User: The target is a Knr4/Smi1-like domain-containing protein from Bacillales.

Target sequence: MKFSIMKDNTSLQFTPIKNDEVEQVEGELGIVFPKELKLFLTEIGYGSFVGEEELDENCVLSPASIRDFRFRQGFFDAYPNYDVENKIIFFIGWESVPFSIELTDGEQNAVYDNEKKIANSLEEFLLKIIEDPEYFQRD

Starting minibinder: SQERRNEFVRGWFAAYGVEVRFEATPRDVTIRLEAPGLSVVVTVPATAAAQRPALRELKRLVRAR

Predicted starting complex, target first:
Amino acid sequence: MKFSIMKDNTSLQFTPIKNDEVEQVEGELGIVFPKELKLFLTEIGYGSFVGEEELDENCVLSPASIRDFRFRQGFFDAYPNYDVENKIIFFIGWESVPFSIELTDGEQNAVYDNEKKIANSLEEFLLKIIEDPEYFQRD
Amino acid sequence: SQERRNEFVRGWFAAYGVEVRFEATPRDVTIRLEAPGLSVVVTVPATAAAQRPALRELKRLVRAR
Repeated sequence: MKFSIMKDNTSLQFTPIKNDEVEQVEGELGIVFPKELKLFLTEIGYGSFVGEEELDENCVLSPASIRDFRFRQGFFDAYPNYDVENKIIFFIGWESVPFSIELTDGEQNAVYDNEKKIANSLEEFLLKIIEDPEYFQRD
Repeated sequence: SQERRNEFVRGWFAAYGVEVRFEATPRDVTIRLEAPGLSVVVTVPATAAAQRPALRELKRLVRAR
């Protein structure tokens, strides 16, 4: 499994998502999730690398939360409008800053902080977070 | 930027019905939380290293309500 090494991280508290749930959210959003993201959500799931609750810090969002962020509803009702072209917000970092993943076909999907590419793939991004939770939030 | 970060932090606290304000000087940042039954003020050095743990503790305080 591509992300199996992340399952053995003792600080990970993640909830796997069934494929049908991912597909339902894809339908609601009118998009197809990037292959890396869909694979991660179904093999590992959503959760926080460092926090006590889902929408704490350094968390991969559930499909429902990804939808809610995109539509600015639920928990994200009061969040600023944050349009990203050809990407989708999937991660909330330290200090509540959102990161996005590109909606492209392929085996690797780049991760962005706004318009700045910060990783060439989801795997690269997550491995850096596991090694250093503040890697992308340094001064 | 810190200003962009502060916008998302405000969104997080707003989801819990809490207003947050940031007052920065070159040396310090003062973070103010206000809500019914809550008035908290914290001042820390104006560095990310000091602000991150302060915000984490403030989030924990708000969740515990």

All structures and binding outcomes here are computed predictions, not measurements.

The first candidate puts arginine in place of the binder's Glu7 and Phe8, leucine in place of Gly11 and phenylalanine in place of Tyr16. Phe8 nestles among the target's Tyr79, Pro80, Tyr82, Ser96 and Pro98, Tyr16 meets target Phe75, and the other two only graze the surface. Would this tighten or loosen the predicted grip?

Model: Loosen it greatly, leaving no reliable pose. Burying a charge in Phe8's largely nonpolar site is a plausible cause, though all four first-helix substitutions could contribute.

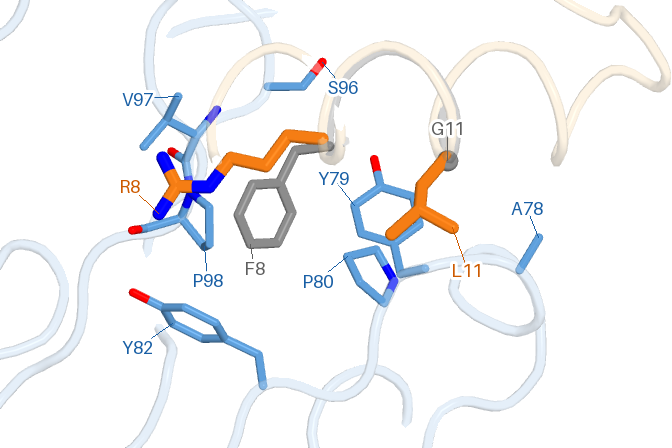
Arginine in place of Phe8 and leucine in place of Gly11 are overlaid on the starting pose near target Tyr79 and Pro80, with old side chains gray, new ones orange and target residues blue. Throughout, dashed lines are the polar contacts of just the one model drawn; the text follows the consensus of the predictions, so the two can differ.

User: Next come alanine in place of Gly11, glycine in place of Ala15, serine in place of Ala48 and tyrosine in place of Arg63. Gly11 skims target Ala78 and Tyr79, and Ala15 rests on target Phe75. On the second helix, Ala48 grazes target Glu95, and Arg63 forms salt bridges with target Glu53 and Asp56. Rate this as positive, negative or null for predicted affinity.

Model: Positive, most likely, and this candidate becomes the baseline. Ala11 settles against target Ala78 and Tyr79, Tyr63 lies against target Glu53 and Asp56, and Phe8 adds target Val97. Gly15 and Ser48 only brush the target. Alanine's methyl may fill a small gap and steady the helix, but its effect is not isolated.

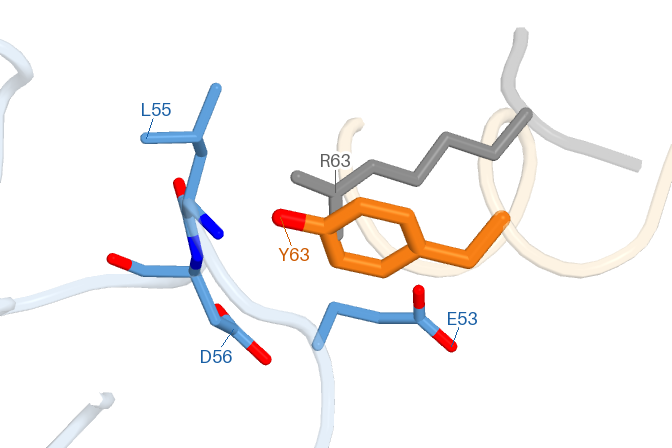
Tyrosine in place of Arg63 is shown with target Glu53, Leu55 and Asp56.

User: Binder Arg5 pairs with target Glu95, and Ala11 contacts target Ala78 and Tyr79. Estimate whether lysine in place of Arg5 with glutamate in place of Ala11 improves, impairs or maintains binding.

Model: It likely impairs predicted binding severely, and no dependable pose emerges. Lysine keeps the charge, so the stronger suspect is glutamate in a snug, nonpolar spot.

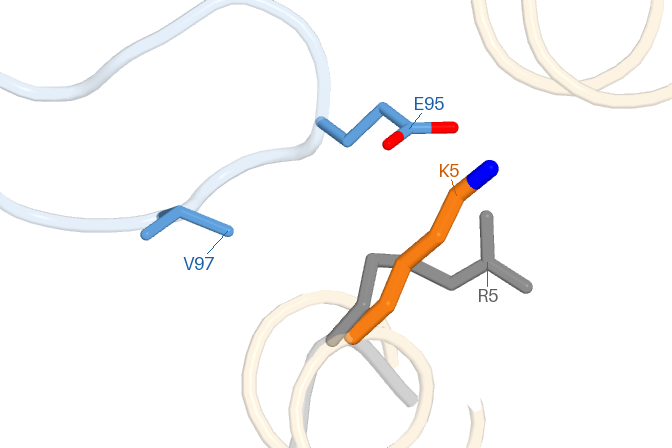
Lysine in place of Arg5 is overlaid on the baseline pose near target Glu95 and Val97.

User: Binder Leu55 grazes target Glu95, while Arg56 bridges to target Asp56 and leans on Glu57 and Trp94. With tyrosine in place of Leu55 and leucine in place of Arg56, is the candidate predicted to bind more strongly than the baseline?

Model: No, it is predicted to be weaker. Tyr55 presses against target Glu95 and binder Trp12 gains target Tyr79 and Ile92, but Leu56 hardly reaches the acidic pair. Losing arginine's salt bridge and packing probably outweighs the gains.

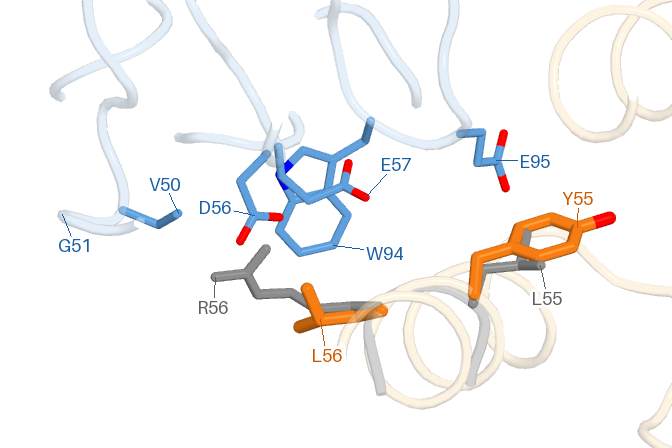
Tyrosine in place of Leu55 and leucine in place of Arg56 appear with target Asp56, Glu57, Trp94 and Glu95.

User: Binder Arg5 pairs with target Glu95, and Tyr63 rests on target Glu53 and Asp56. Does lysine in place of Arg5 with aspartate in place of Tyr63 make a better predicted binder?

Model: No, a far worse one in the prediction, with no trustworthy placement. Aspartate may be repelled by those two neighboring acids, although lysine could share the blame.

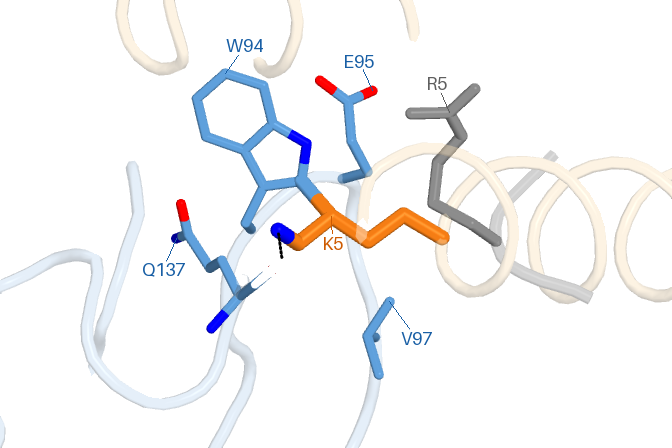
Lysine in place of Arg5 is shown with target Trp94, Glu95 and Val97.

User: Binder Phe8 sits among target Tyr79, Pro80, Tyr82, Ser96, Val97 and Pro98. Would arginine in place of Phe8, alone, tighten or loosen the modelled grip?

Model: Loosen it sharply. This substitution is enough to leave the predicted pose uncertain, suggesting that the pocket suits an aromatic ring far better than a flexible, charged chain.

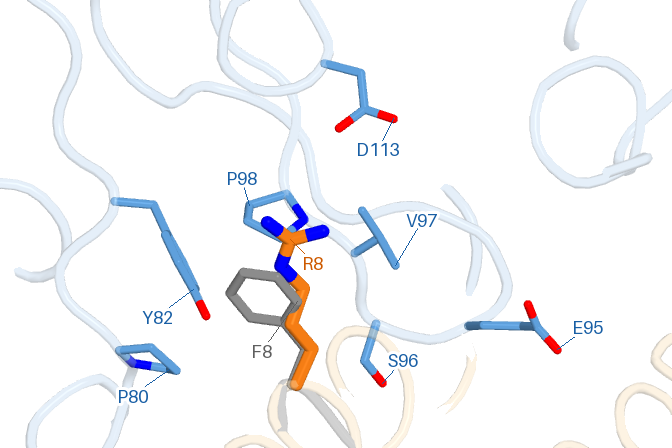
Arginine in place of Phe8 is overlaid on the baseline pose near target Pro80, Tyr82 and Pro98.

User: Consider alanine in place of Arg4, glutamine in place of Tyr16 and Lys59, and threonine in place of Arg56. Tyr16 touches target Phe75, while Arg4, Arg56 and Lys59 pair with target Asp113, Asp56 and Glu57, respectively. Rate this as positive, negative or null for predicted affinity.

Model: Strongly negative, most likely, without a settled pose. Removing three salt bridges to this acidic surface is a reasonable explanation, though the individual costs are unknown.

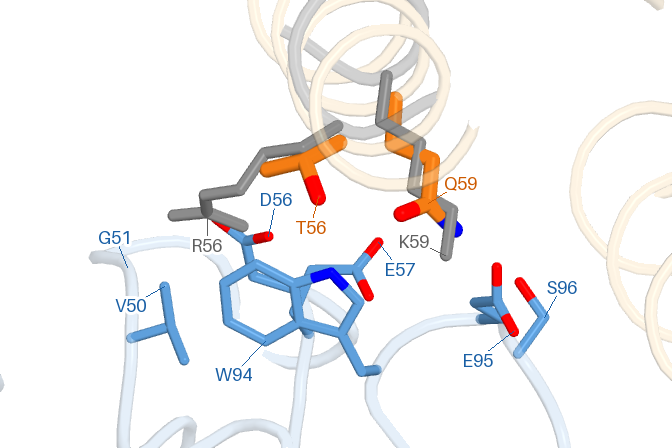
Threonine in place of Arg56 and glutamine in place of Lys59 are overlaid on the baseline pose near target Asp56, Glu57 and Ser96.

User: Now take arginine in place of Glu7, Phe8 and Gly15, with leucine in place of Ala11. Phe8 fills its pocket, Ala11 meets target Ala78 and Tyr79, and the others make glancing contact. Estimate whether this improves, impairs or maintains binding.

Model: It likely impairs computed binding badly, and the placement is unreliable. Arginine at position 8 already does that alone, so little can be inferred about the rest.

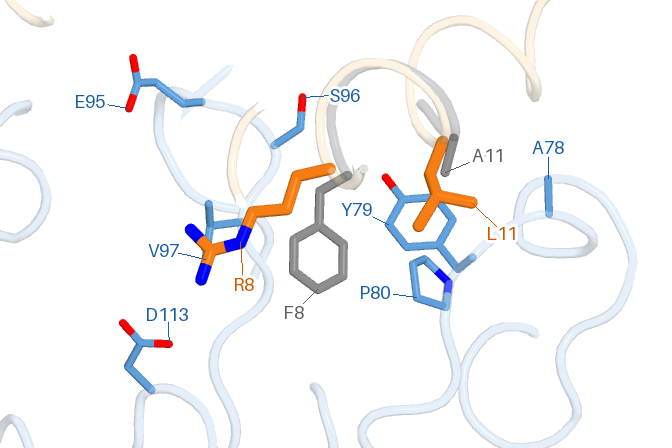
Arginine in place of Phe8 and leucine in place of Ala11 are overlaid on the baseline pose near target Ala78, Tyr79 and Pro80.

User: Another candidate has tyrosine in place of Phe8, in that same pocket, and arginine in place of Gln51, which lacks a steady target contact. Is it a stronger predicted binder than the baseline?

Model: Yes, it is predicted to be stronger, and both substitutions carry forward. Tyr8 keeps the pocket contacts, and Arg51 forms a salt bridge with target Glu95. Binder Trp12 and Leu55 gain packing, while Arg4 loses its bridge and Arg5 some packing. Adding a charge pair while preserving the ring may explain the gain, but neither is tested alone.

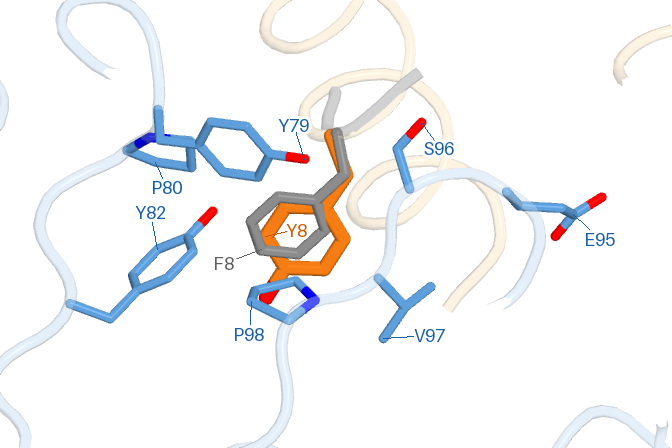
Tyrosine in place of Phe8 is shown with target Tyr79, Pro80, Tyr82 and Pro98.

User: Next are valine in place of Tyr8, threonine in place of Ser48, leucine in place of Arg52 and glycine in place of Tyr63. Tyr8 occupies the pocket, Ser48 skims the surface, Arg52 engages target Trp94, Glu95, Glu134 and Gln137, and Tyr63 meets target Glu53, Leu55 and Asp56. Does this make a better predicted binder?

Model: No, a much worse one, with no credible modelled pose. Three large contacting side chains shrink together, probably costing both packing and polar bonds.

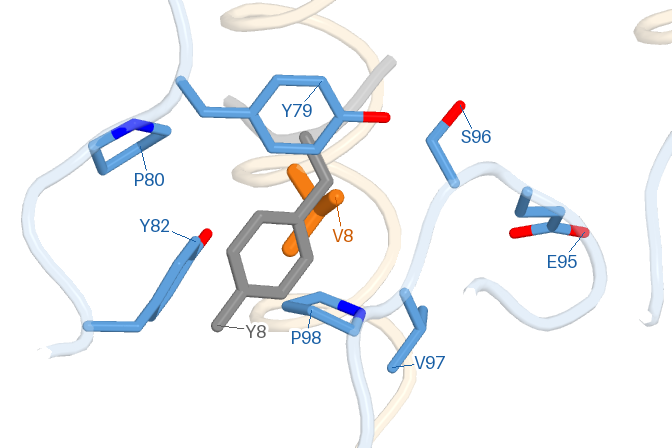
Valine in place of Tyr8 is shown with target Tyr79, Tyr82 and Pro98.

User: Take histidine in place of Arg4, methionine in place of Ala11, leucine in place of Tyr16 and serine in place of Arg51. The old residues touch target Tyr82, Ala78 with Tyr79, Phe75 and Glu95, respectively. Would the predicted grip tighten or loosen?

Model: It would loosen greatly, and the computed pose is doubtful. Crowding at position 11 and the loss of Arg51's salt bridge are both possible causes.

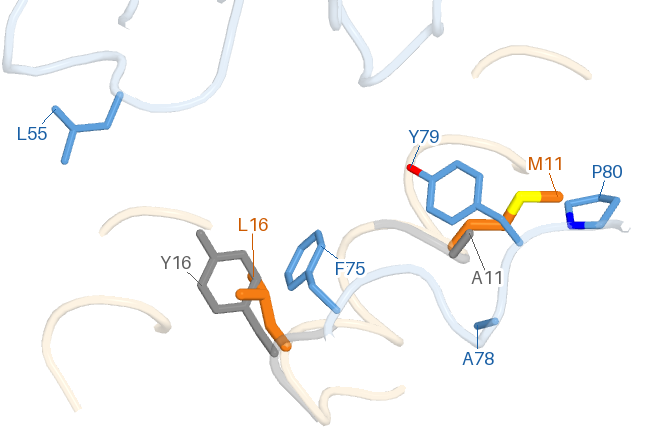
Methionine in place of Ala11 and leucine in place of Tyr16 appear with target Phe75, Ala78 and Tyr79.

User: Binder Gly15 just brushes target Phe75. Rate isoleucine in place of Gly15 as positive, negative or null for predicted affinity.

Model: Very negative, most likely, leaving no convincing pose. Glycine and alanine both fit here, so the helix probably passes too close to the target for a bulky, branched side chain.

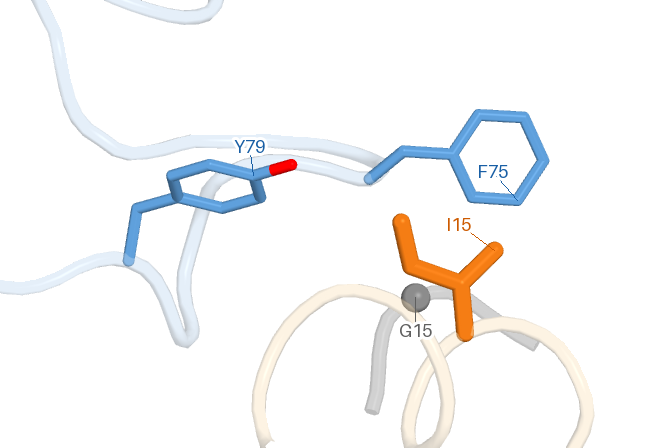
Isoleucine in place of Gly15 is shown with target Phe75 and Tyr79.

User: Consider asparagine in place of Arg4, lysine in place of Arg5, histidine in place of Glu7 and arginine in place of Lys59. Arg4 and Glu7 contact target Tyr82, Arg5 pairs with target Glu95, and Lys59 bonds to target Glu57 and Ser96. Estimate whether this improves, impairs or maintains binding.

Model: It likely impairs predicted binding heavily. Asn4 has no steady contact, Lys5 loses the salt bridge, and His7 trades a hydrogen bond for contact with target Pro80. Arg59 keeps the bridge to target Glu57 but not the Ser96 bond, and binder Arg56 loses its bridge. Side-chain geometry seems to matter alongside charge.

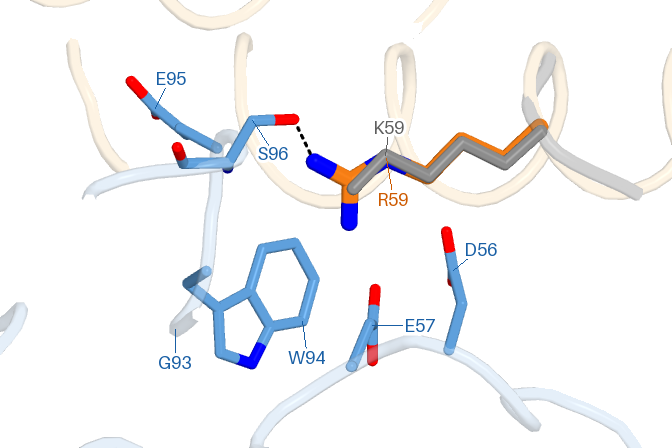
Arginine in place of Lys59 is shown with target Asp56, Glu57 and Ser96.

User: Binder Arg4 leans on target Tyr82, and Ala11 on target Ala78 and Tyr79. Does aspartate in place of Arg4 with glycine in place of Ala11 make a better predicted binder?

Model: No, a far worse one is expected. Asp4 makes no lasting contact and Gly11 only skims the target, despite some new contacts elsewhere. The missing methyl and an added acid near an acidic surface may both hurt.

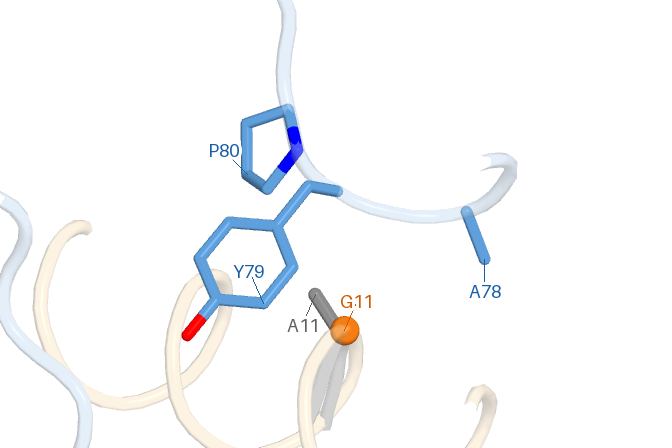
Glycine in place of Ala11 is shown with target Ala78, Tyr79 and Pro80.

User: Binder Tyr16 rests against target Phe75. Would threonine in place of Tyr16 tighten or loosen the predicted grip?

Model: Tighten it, and this becomes the baseline. Thr16 still meets target Phe75, and Arg56 gains target Val50, while Trp12 and Tyr63 lose target Ile92 and Asp56, respectively. A smaller residue may let the helices seat better, but the contacts do not clearly explain the gain.

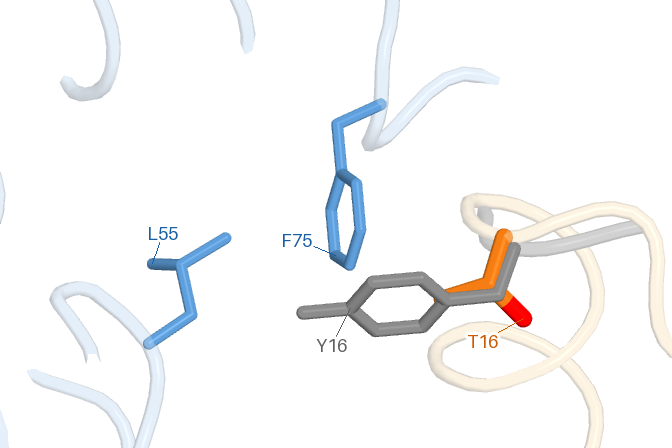
Threonine in place of Tyr16 is shown with target Leu55 and Phe75.

User: Binder Ala11 touches target Ala78 and Tyr79, and Tyr63 touches target Glu53. With phenylalanine in place of Ala11 and arginine in place of Tyr63, is the candidate a stronger predicted binder than the baseline?

Model: No, it is predicted to be far weaker. Phe11 meets target Tyr79, but Arg63 scarcely reaches target Glu53. The pose shifts, and binder Arg4, Glu7 and Thr16 lose contacts, possibly because the large ring levers the first helix away.

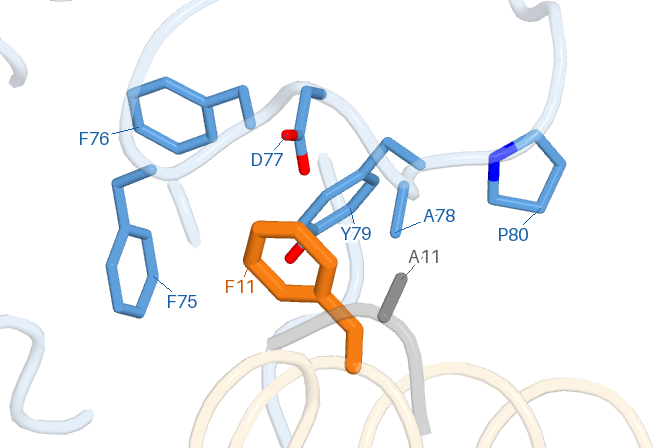
Phenylalanine in place of Ala11 is shown with target Phe75, Ala78 and Tyr79.

User: Which design comes out best overall?

Model: The Thr16 baseline, which has a confident modelled interface and far better predicted binding than the start. It carries Tyr8, Ala11, Gly15, Thr16, Ser48, Arg51 and Tyr63.

Final sequence: SQERRNEYVRAWFAGTGVEVRFEATPRDVTIRLEAPGLSVVVTVPATSAARRPALRELKRLVYAR

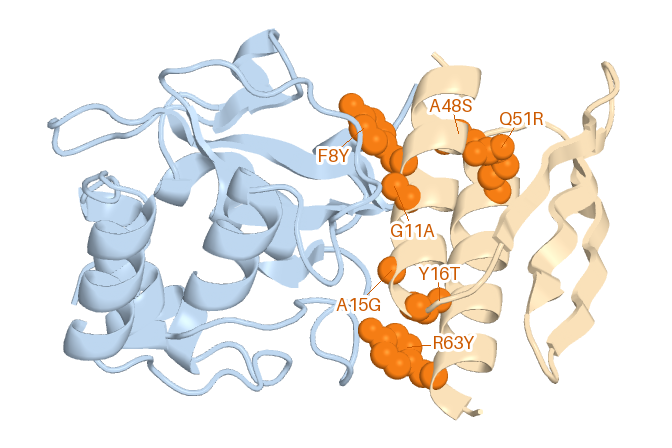
The final complex shows the target in pale blue and the binder in pale orange, with side chains that differ from the start as orange spheres.

User: What does this target want from a binder?

Model: On the first helix, the predictions favor an aromatic ring at position 8 for the target's tyrosine- and proline-lined pocket, alanine at 11, a tiny residue at 15 and threonine over tyrosine at 16. Binder Trp12, never varied, lies against target Leu55, Phe75, Tyr79 and Ser96, while Arg4 and Glu7 contact target Tyr82.

They also favor positive side chains facing the target's acids: binder Arg5 and Arg51 for target Glu95, Arg52 for Glu134, Arg56 and Arg60 for Asp56, and Lys59 for Glu57. Tyrosine at 63 adds packing against target Glu53.

The clearest things to avoid are arginine at 8 and isoleucine at 15, each damaging alone in the predictions. Grouped substitutions also argue, less firmly, against anything larger than alanine at 11, acids at 4 or 63, and stripping away the basic residues.